# Side-chain replacements in a minibinder for a benzoate transporter

Target, a benzoate transporter from Flavobacteriaceae (possibly one domain of it): MTTEIQKLDRNLREKRSEYYNKLQEPLSETKIEDLEIKYNIKLPEDLKELYLWKNGQDYTCYESFVNNSQFEPLEQVLSGNKELTEMIGYDFEIENWWNKNWLPIFGNGGGSYICYDIEGIFTKQKGQLISYWNEYNDRNVIAPNLSDFIKSLNEYYEETPTSEFDEYFDITSKISKWKKEFIVDKRIIH

Starting minibinder: MRRRRRRLFIRMRGSEDFARDDSARVTIDGDDEEAIFLALYDRFHDKFTYEEIREDARHLAKRLR

Predicted structure:
């Protein structure tokens, strides 16, 4: 378990205890392997470490994890990936409107996600985080990797008095230094 | 005046089922809580209670602002 996940566990326990108690139990390595087989996808190690810590938030929990997005359980992530990937070439007629190597780990409930980009389709750097917008063709990189994203989240918690915490907070100001802008607009064709 | 129409891909909270039946593309005429509620109710009333749909719509409206 990474240092940043250990810090996040402490910060949530201390500053958001009700939300922390609505996080789902860690997955086992065996359960993660079963899901990888079921969905025919191999989880990167840093993402696996996240789910070995907690398996997203409870389905009845409406609070945001970060940036108006909820922390999705792993099977929901993989099912969502499969569903969106099946829409490529049908509902999705723009190249990389969706990409099969994007894992939608944090979702706003309206079809937009912070995705883990396994292959780094736009930058060739594997494991970057990108914004996927259901209604917009921006596909910006927002963090170079999961660990740096969590580090910025931890910095937010460590700098924010508990009395000033707003569950609709975002960390955009702390991650903007990594932003790389991409717009998808080329039609998939025949 | 015309309301803005939005096409969203919704996943209902409170479901243990990860199948497509808990997710749907919906069209919303506006972005206030009532518009969201009506669209979700039309799609999900046979699987979720009125109260569950109302609660989800309330929170979704806040996240979509």
């Amino acid at each position: 378990m990474t240092t940043e996940i250990q810090k996040l566990d402490r910060n949530l326990r201390e500053k958001r205890s009700e939300y922390y108690n609505k996080l789902q139990e860690p997955l086992s390595e065996t359960k993660i392997e079963d899901l990888e087989i079921k969905y025919n996808i191999k989880l990167p190690e840093d993402l696996k470490e996240l789910y070995l810590w907690k398996n997203g938030q409870d389905y009845t929990c409406y609070e945001s994890f970060v940036n108006n997005s909820q922390f999705e359980p792993l099977e929901q992530v993989l099912s969502g990936n499969k569903e969106l990937t099946e829409m490529i070439g049908y509902d999705f007629e723009i190249e990389n409107w969706w990409n099969k190597n994007w894992l939608p780990i944090f979702g706003n409930g309206g079809g937009s996600y912070i995705c883990y980009d396994i292959e780094g389709i736009f930058t060739k750097q594997k494991g970057q985080l990108i914004s996927y917008w259901n209604e917009y063709n921006d596909r910006n990189v927002i963090a170079p990797n999961l660990s740096d994203f969590i580090k910025s989240l931890n910095e937010y918690y460590e700098e924010t008095p508990t009395s000033e915490f707003d569950e609709y907070f975002d960390i955009t100001s702390k991650i903007s230094k990594w932003k790389k802008e991409f717009i998808v607009d080329k039609r998939i064709i025949h | 005046m015309r309301r803005r129409r939005r096409r969203l891909f919704i996943r209902m909270r409170g479901s243990e089922d990860f199948a497509r039946d808990d997710s749907a593309r919906v069209t919303i005429d506006g972005d206030d809580e009532e518009a969201i509620f009506l669209a979700l109710y039309d799609r999900f009333h046979d699987k979720f209670t009125y109260e569950e749909i109302r609660e989800d719509a309330r929170h979704l409206a806040k996240r979509l602002r």

All structures and binding outcomes here were computed, and none was measured.

## 1. R6→K

Replacing R6 with lysine in the binder's first strand left predicted binding about level. Arginine had lain against target E135 and formed a salt bridge with it, whereas lysine only grazed it, suggesting that the bridge was dispensable. The starting design remained the reference, the best design so far and the basis for the next variant.

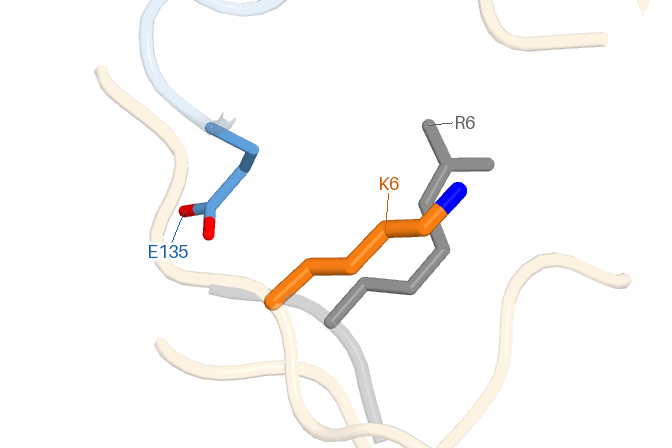
R6→K beside target E135, with the old side chain gray, the new one orange and target residues blue. Each close-up shows one of several predicted models, with close polar atoms joined by dashes; a bond that most other predictions lack is treated as absent in the text.

## 2. R7→V

R7→V, in the same strand, made no real difference to the modelled interaction. The residue's backbone hydrogen bond to target N134 disappeared, but binder D56 and R63 found new hydrogen bonds, which may have compensated. The reference kept R7.

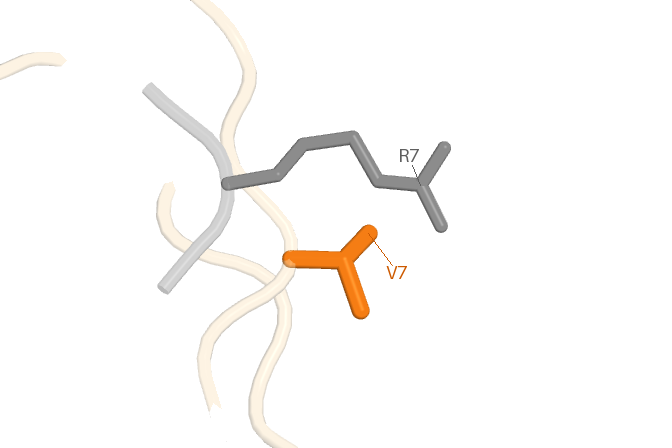
R7→V, with no target residue close enough to be drawn.

## 3. L64→F

The variant with L64→F, in the binder's tail, came out behind in the prediction and was dropped. Leucine had only brushed target N108 and G110. A rigid ring may have been hard to accommodate there, but no reliable pose emerged to show this.

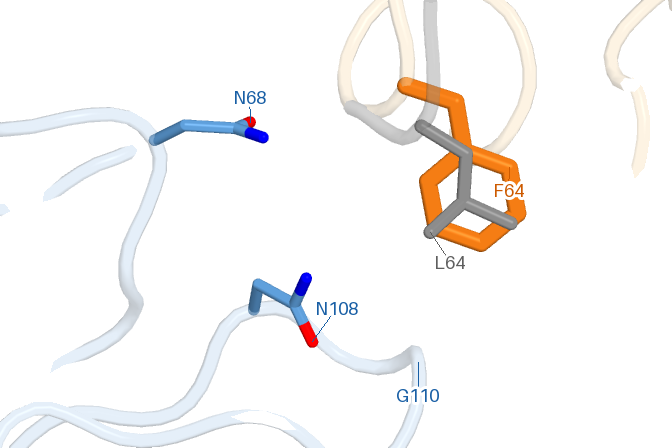
L64→F with target N68, N108 and G110.

## 4. L8→Q

L8→Q, in the first strand, brought a predicted loss, so leucine stayed. It had rested against target E135, while the glutamine variant could not be placed with confidence. A polar amide was perhaps a poor substitute for that nonpolar surface.

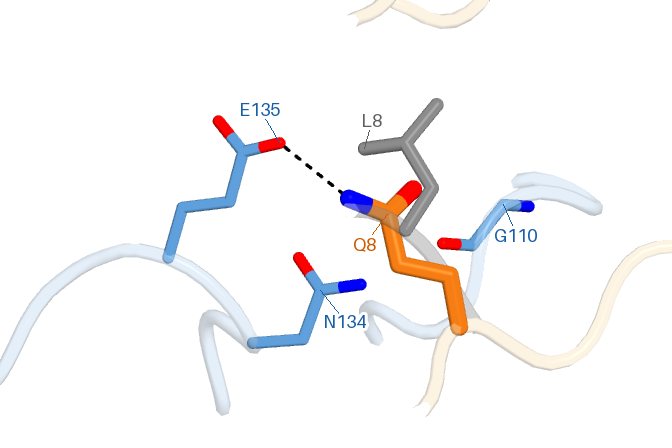
L8→Q with target G110, N134 and E135.

## 5. R63→Y

With R63→Y in the binder's second helix, the modelled interaction got weaker. Arginine had hydrogen-bonded to the backbone of target Y62 and N108 and leaned against N68 and N108. Tyrosine probably could not reproduce that flexible array of donors, though its pose was too uncertain to tell. It was not kept.

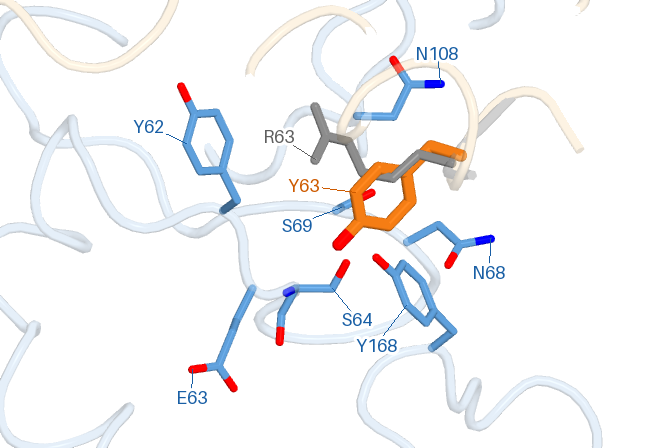
R63→Y, laid onto the earlier design's pose, with target Y62, S64, N68 and N108.

## 6. R25→F

R25→F, in the binder's second strand, produced a large predicted gain. Arginine had made a salt bridge with target D91; phenylalanine instead settled against M87, D91 and F92. Covering the hydrophobic methionine and aromatic ring was plausibly worth more than an exposed charge pair.

Binder R7 also took over the bridge to D91, and binder R11 gained a backbone hydrogen bond with target G109. This variant became the reference.

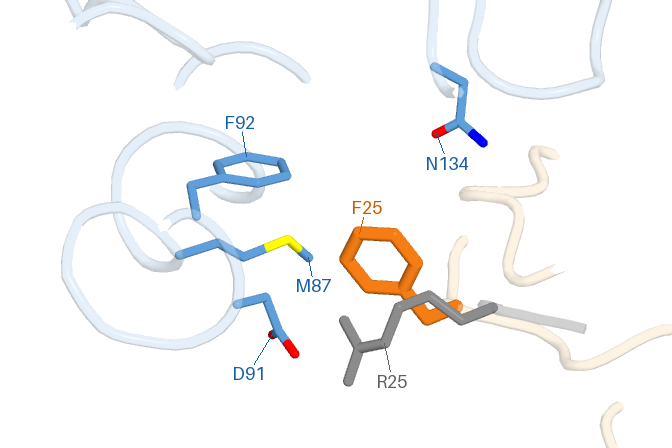
R25→F with target M87, D91, F92 and N134.

## 7. R63→A

The R63→A variant was expected to be a weaker binder than the new reference and was set aside. Arginine now hydrogen-bonded to target Y62, S64 and N68 and touched Q70 and N108. Alanine retained just a backbone bond to N68 and contact with N108, so the missing side-chain bonds were a likely cause.

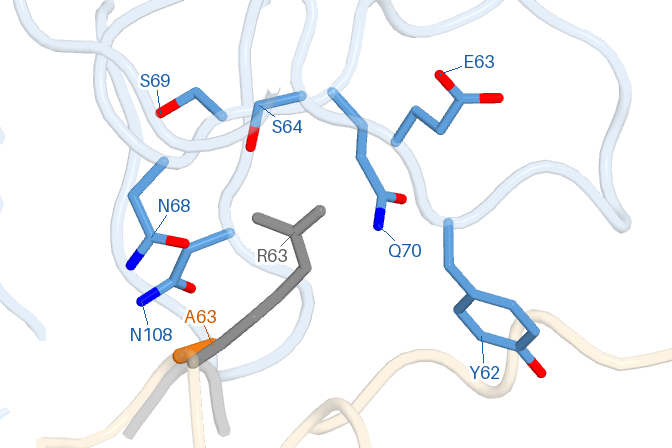
R63→A with target Y62, S64, N68, Q70 and N108.

## 8. R63→S

R63→S also fell behind in the prediction. Serine hydrogen-bonded to target N108 but lacked arginine's bonds to Y62, S64 and N68. The binder shifted, and its R7 lost the bridge to target D91. Taken with tyrosine and alanine, this suggested that the position needed both reach and several donors. R63 stayed.

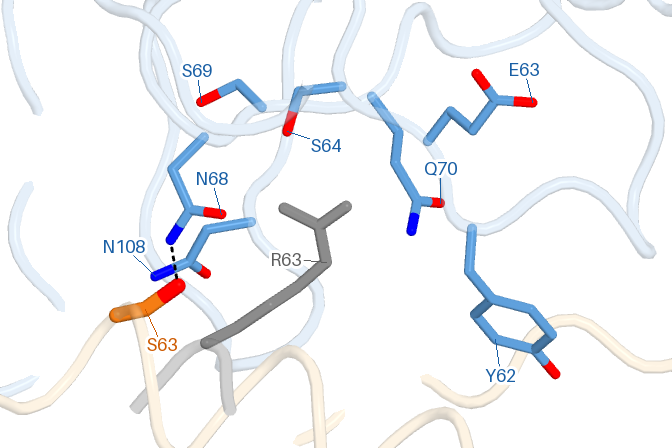
R63→S with target Y62, S64, N68 and N108.

## 9. R6→Y

For R6→Y the predicted loss was large, and the replacement was discarded. Arginine had paired with target E135, but tyrosine gave no dependable pose. Since lysine had been tolerated earlier without a salt bridge, positive charge or flexibility may have mattered more than the bridge itself.

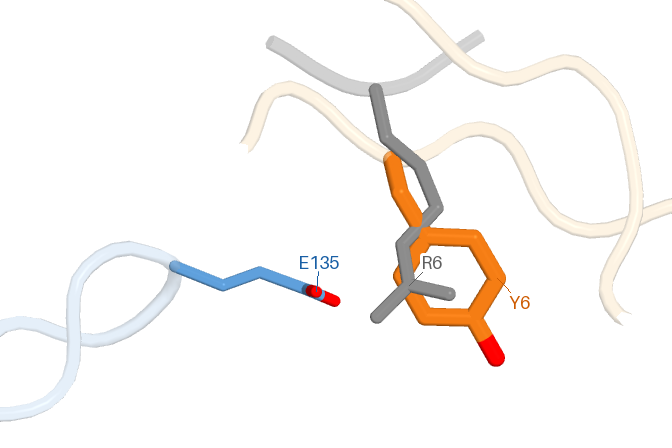
R6→Y with target E135.

## 10. D56→F

D56→F, in the second helix, made the modelled interaction much stronger. Aspartate had offered a hydrogen bond to target Y62, whereas phenylalanine lay against both Y62 and G109. A tyrosine ring and a glycine's exposed backbone offer flat surfaces, which probably suited an aromatic partner better than a charge that is costly to bury.

Elsewhere, binder R7, F9 and R11 lost backbone hydrogen bonds, while R4 and R11 gained hydrogen bonds to target Y136 and S79, respectively. The variant, carrying both F25 and F56, became the reference.

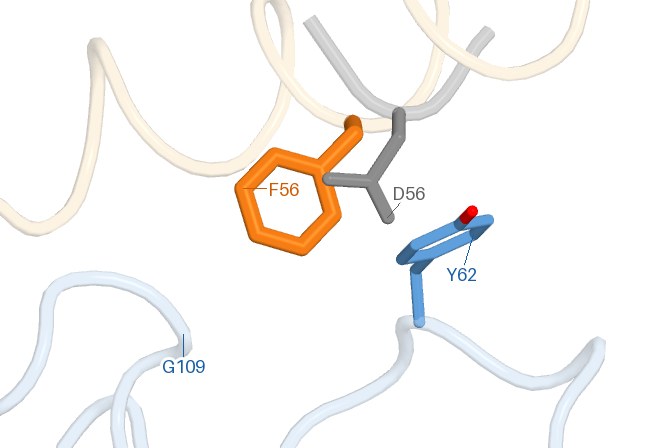
D56→F with target Y62 and G109.

## 11. L8→M

L8→M came out far behind in the prediction and was not adopted. Leucine had fitted against target N134 and E135; methionine left both and contacted G110. Both side chains are nonpolar, so hydrophobicity alone did not seem sufficient here.

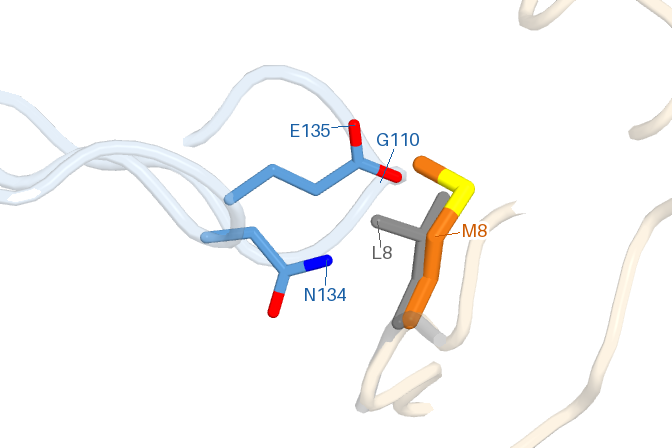
L8→M with target G110, N134 and E135.

## 12. F9→W

Predicted binding hardly moved with F9→W in the first strand. Phenylalanine had sat against target E83 and M87. Tryptophan kept the M87 contact and hydrogen-bonded to E83, so the site apparently accepted either ring without rewarding the added bond. The reference retained F9.

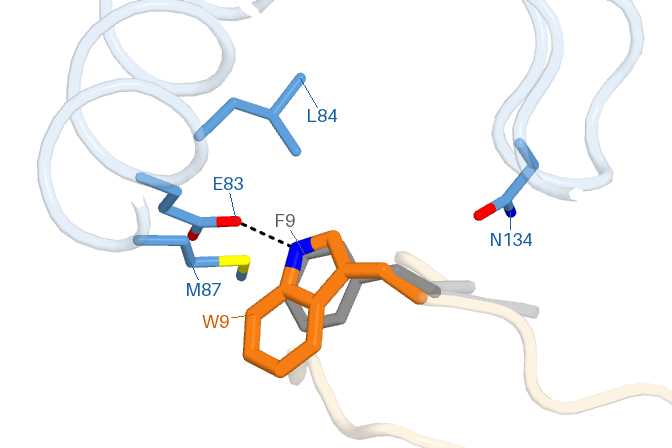
F9→W with target E83, L84, M87 and N134.

## 13. E55→A

Shortening the second helix's glutamate through E55→A led to a predicted loss. It had lain alongside target Y62, which alanine scarcely reached. As with F56, covering this tyrosine appeared valuable, and even a charged residue can supply such contact through its carbon chain. E55 was kept.

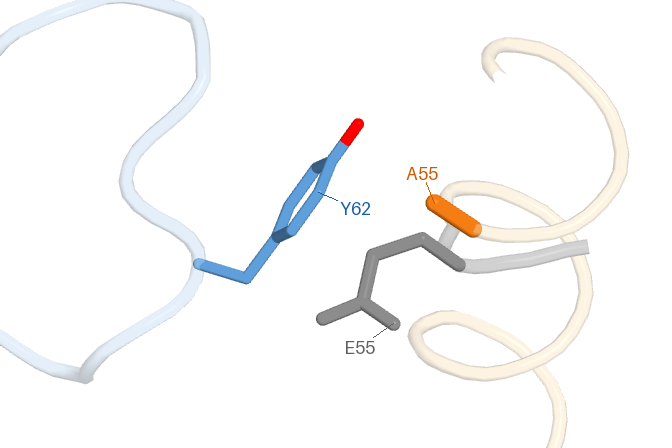
E55→A with target Y62.

## 14. R5→P

R5→P, at the start of the first strand, gave a variant expected to bind more weakly, and it was dropped. Neither residue touched the target consistently, so contacts did not explain the result. Proline restricts the backbone and lacks an amide hydrogen, and may have disturbed the strand.

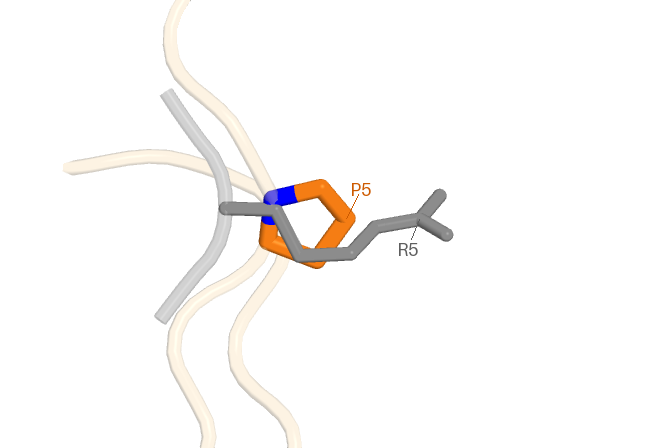
R5→P, with no target residue close enough to be drawn.

## 15. R13→H

R13→H, in the loop after the first strand, finished roughly even in the prediction. Arginine had hydrogen-bonded to the backbone of target Q57 and contacted Y59, P73 and Q76. Histidine still touched Y59 and Q76 and bonded to the latter, perhaps a fair exchange. The reference was unchanged.

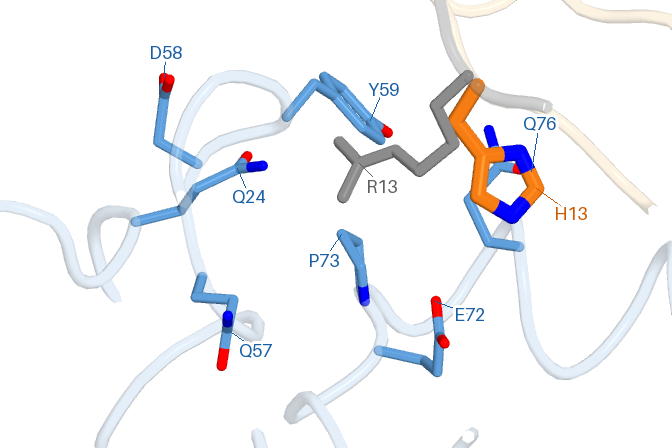
R13→H with target Q57, Y59, P73 and Q76.

## 16. L8→I

The modelled interaction became much weaker with L8→I, and leucine again stayed. Isoleucine held on to target N134 and reached G110 but lost E135. With glutamine and methionine also behind, leucine's particular shape seemed important. Both this variant and the methionine one also lost the bond from binder R63 to the backbone of target N68, although F9→W had shed it without a predicted cost.

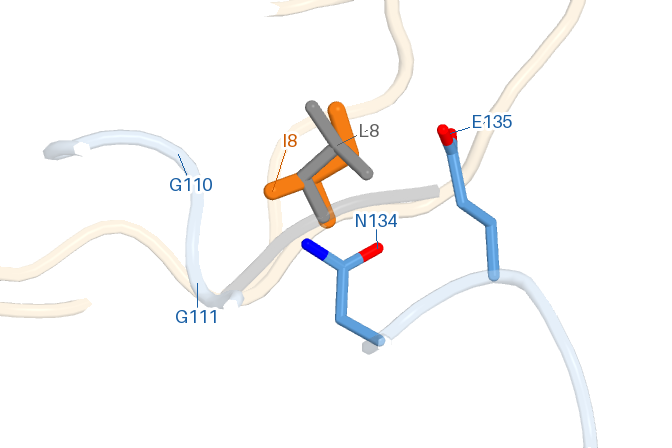
L8→I with target G110, G111, N134 and E135.

## 17. R65→S

R65→S, at the binder's C terminus, resulted in a predicted loss and was not carried forward. Arginine had stretched along target W133 and Y136 and formed a salt bridge with D138, while serine made no lasting contact. A long cationic side chain probably suited this mix of aromatic rings and an acid.

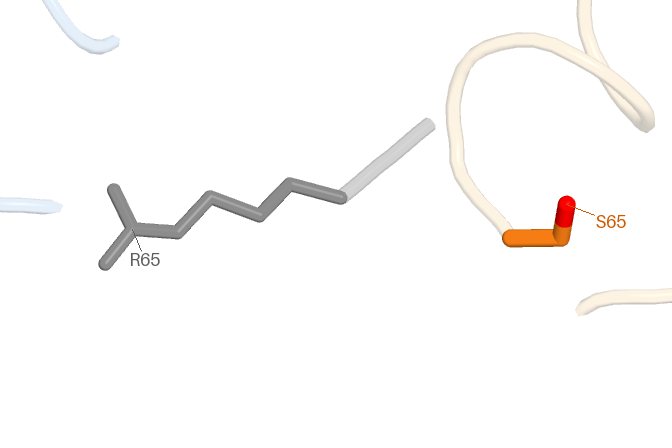
R65→S, with the old binder laid onto the new pose and no target residue close enough to be drawn.

## What the predictions favor

The best design was the variant from trial 10, carrying R25→F and D56→F. It had a confidently modelled interface and was expected to be a far stronger binder than the starting design.

Its sequence: MRRRRRRLFIRMRGSEDFARDDSAFVTIDGDDEEAIFLALYDRFHDKFTYEEIREFARHLAKRLR

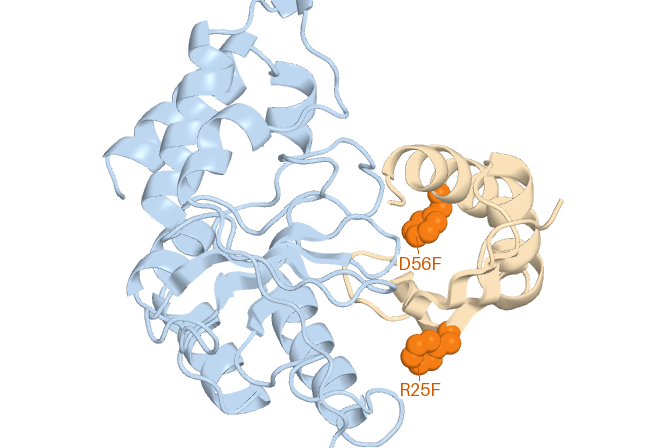
The final complex, with the target pale blue, the binder pale orange and the side chains that differ from the start as orange spheres.

The predictions favored phenylalanine at binder position 25, against target M87 and D91, and at 56, against target Y62 and G109. Binder E55 supplied further cover for Y62. On the first strand, position 8 preferred leucine beside target N134 and E135, while position 9 accepted phenylalanine or tryptophan beside M87.

Arginine was favored at binder position 63, for hydrogen bonds to the target loop around Y62, S64 and N68, and at 65, for target W133, Y136 and D138. There was more latitude at binder positions 6, 7 and 13, where lysine, valine and histidine, respectively, were tolerated.

The predictions argued against shortening binder residues 55, 63 or 65, against tyrosine at 6 or 63, phenylalanine at 64 and proline at 5, and against even the conservative substitutes tried for L8.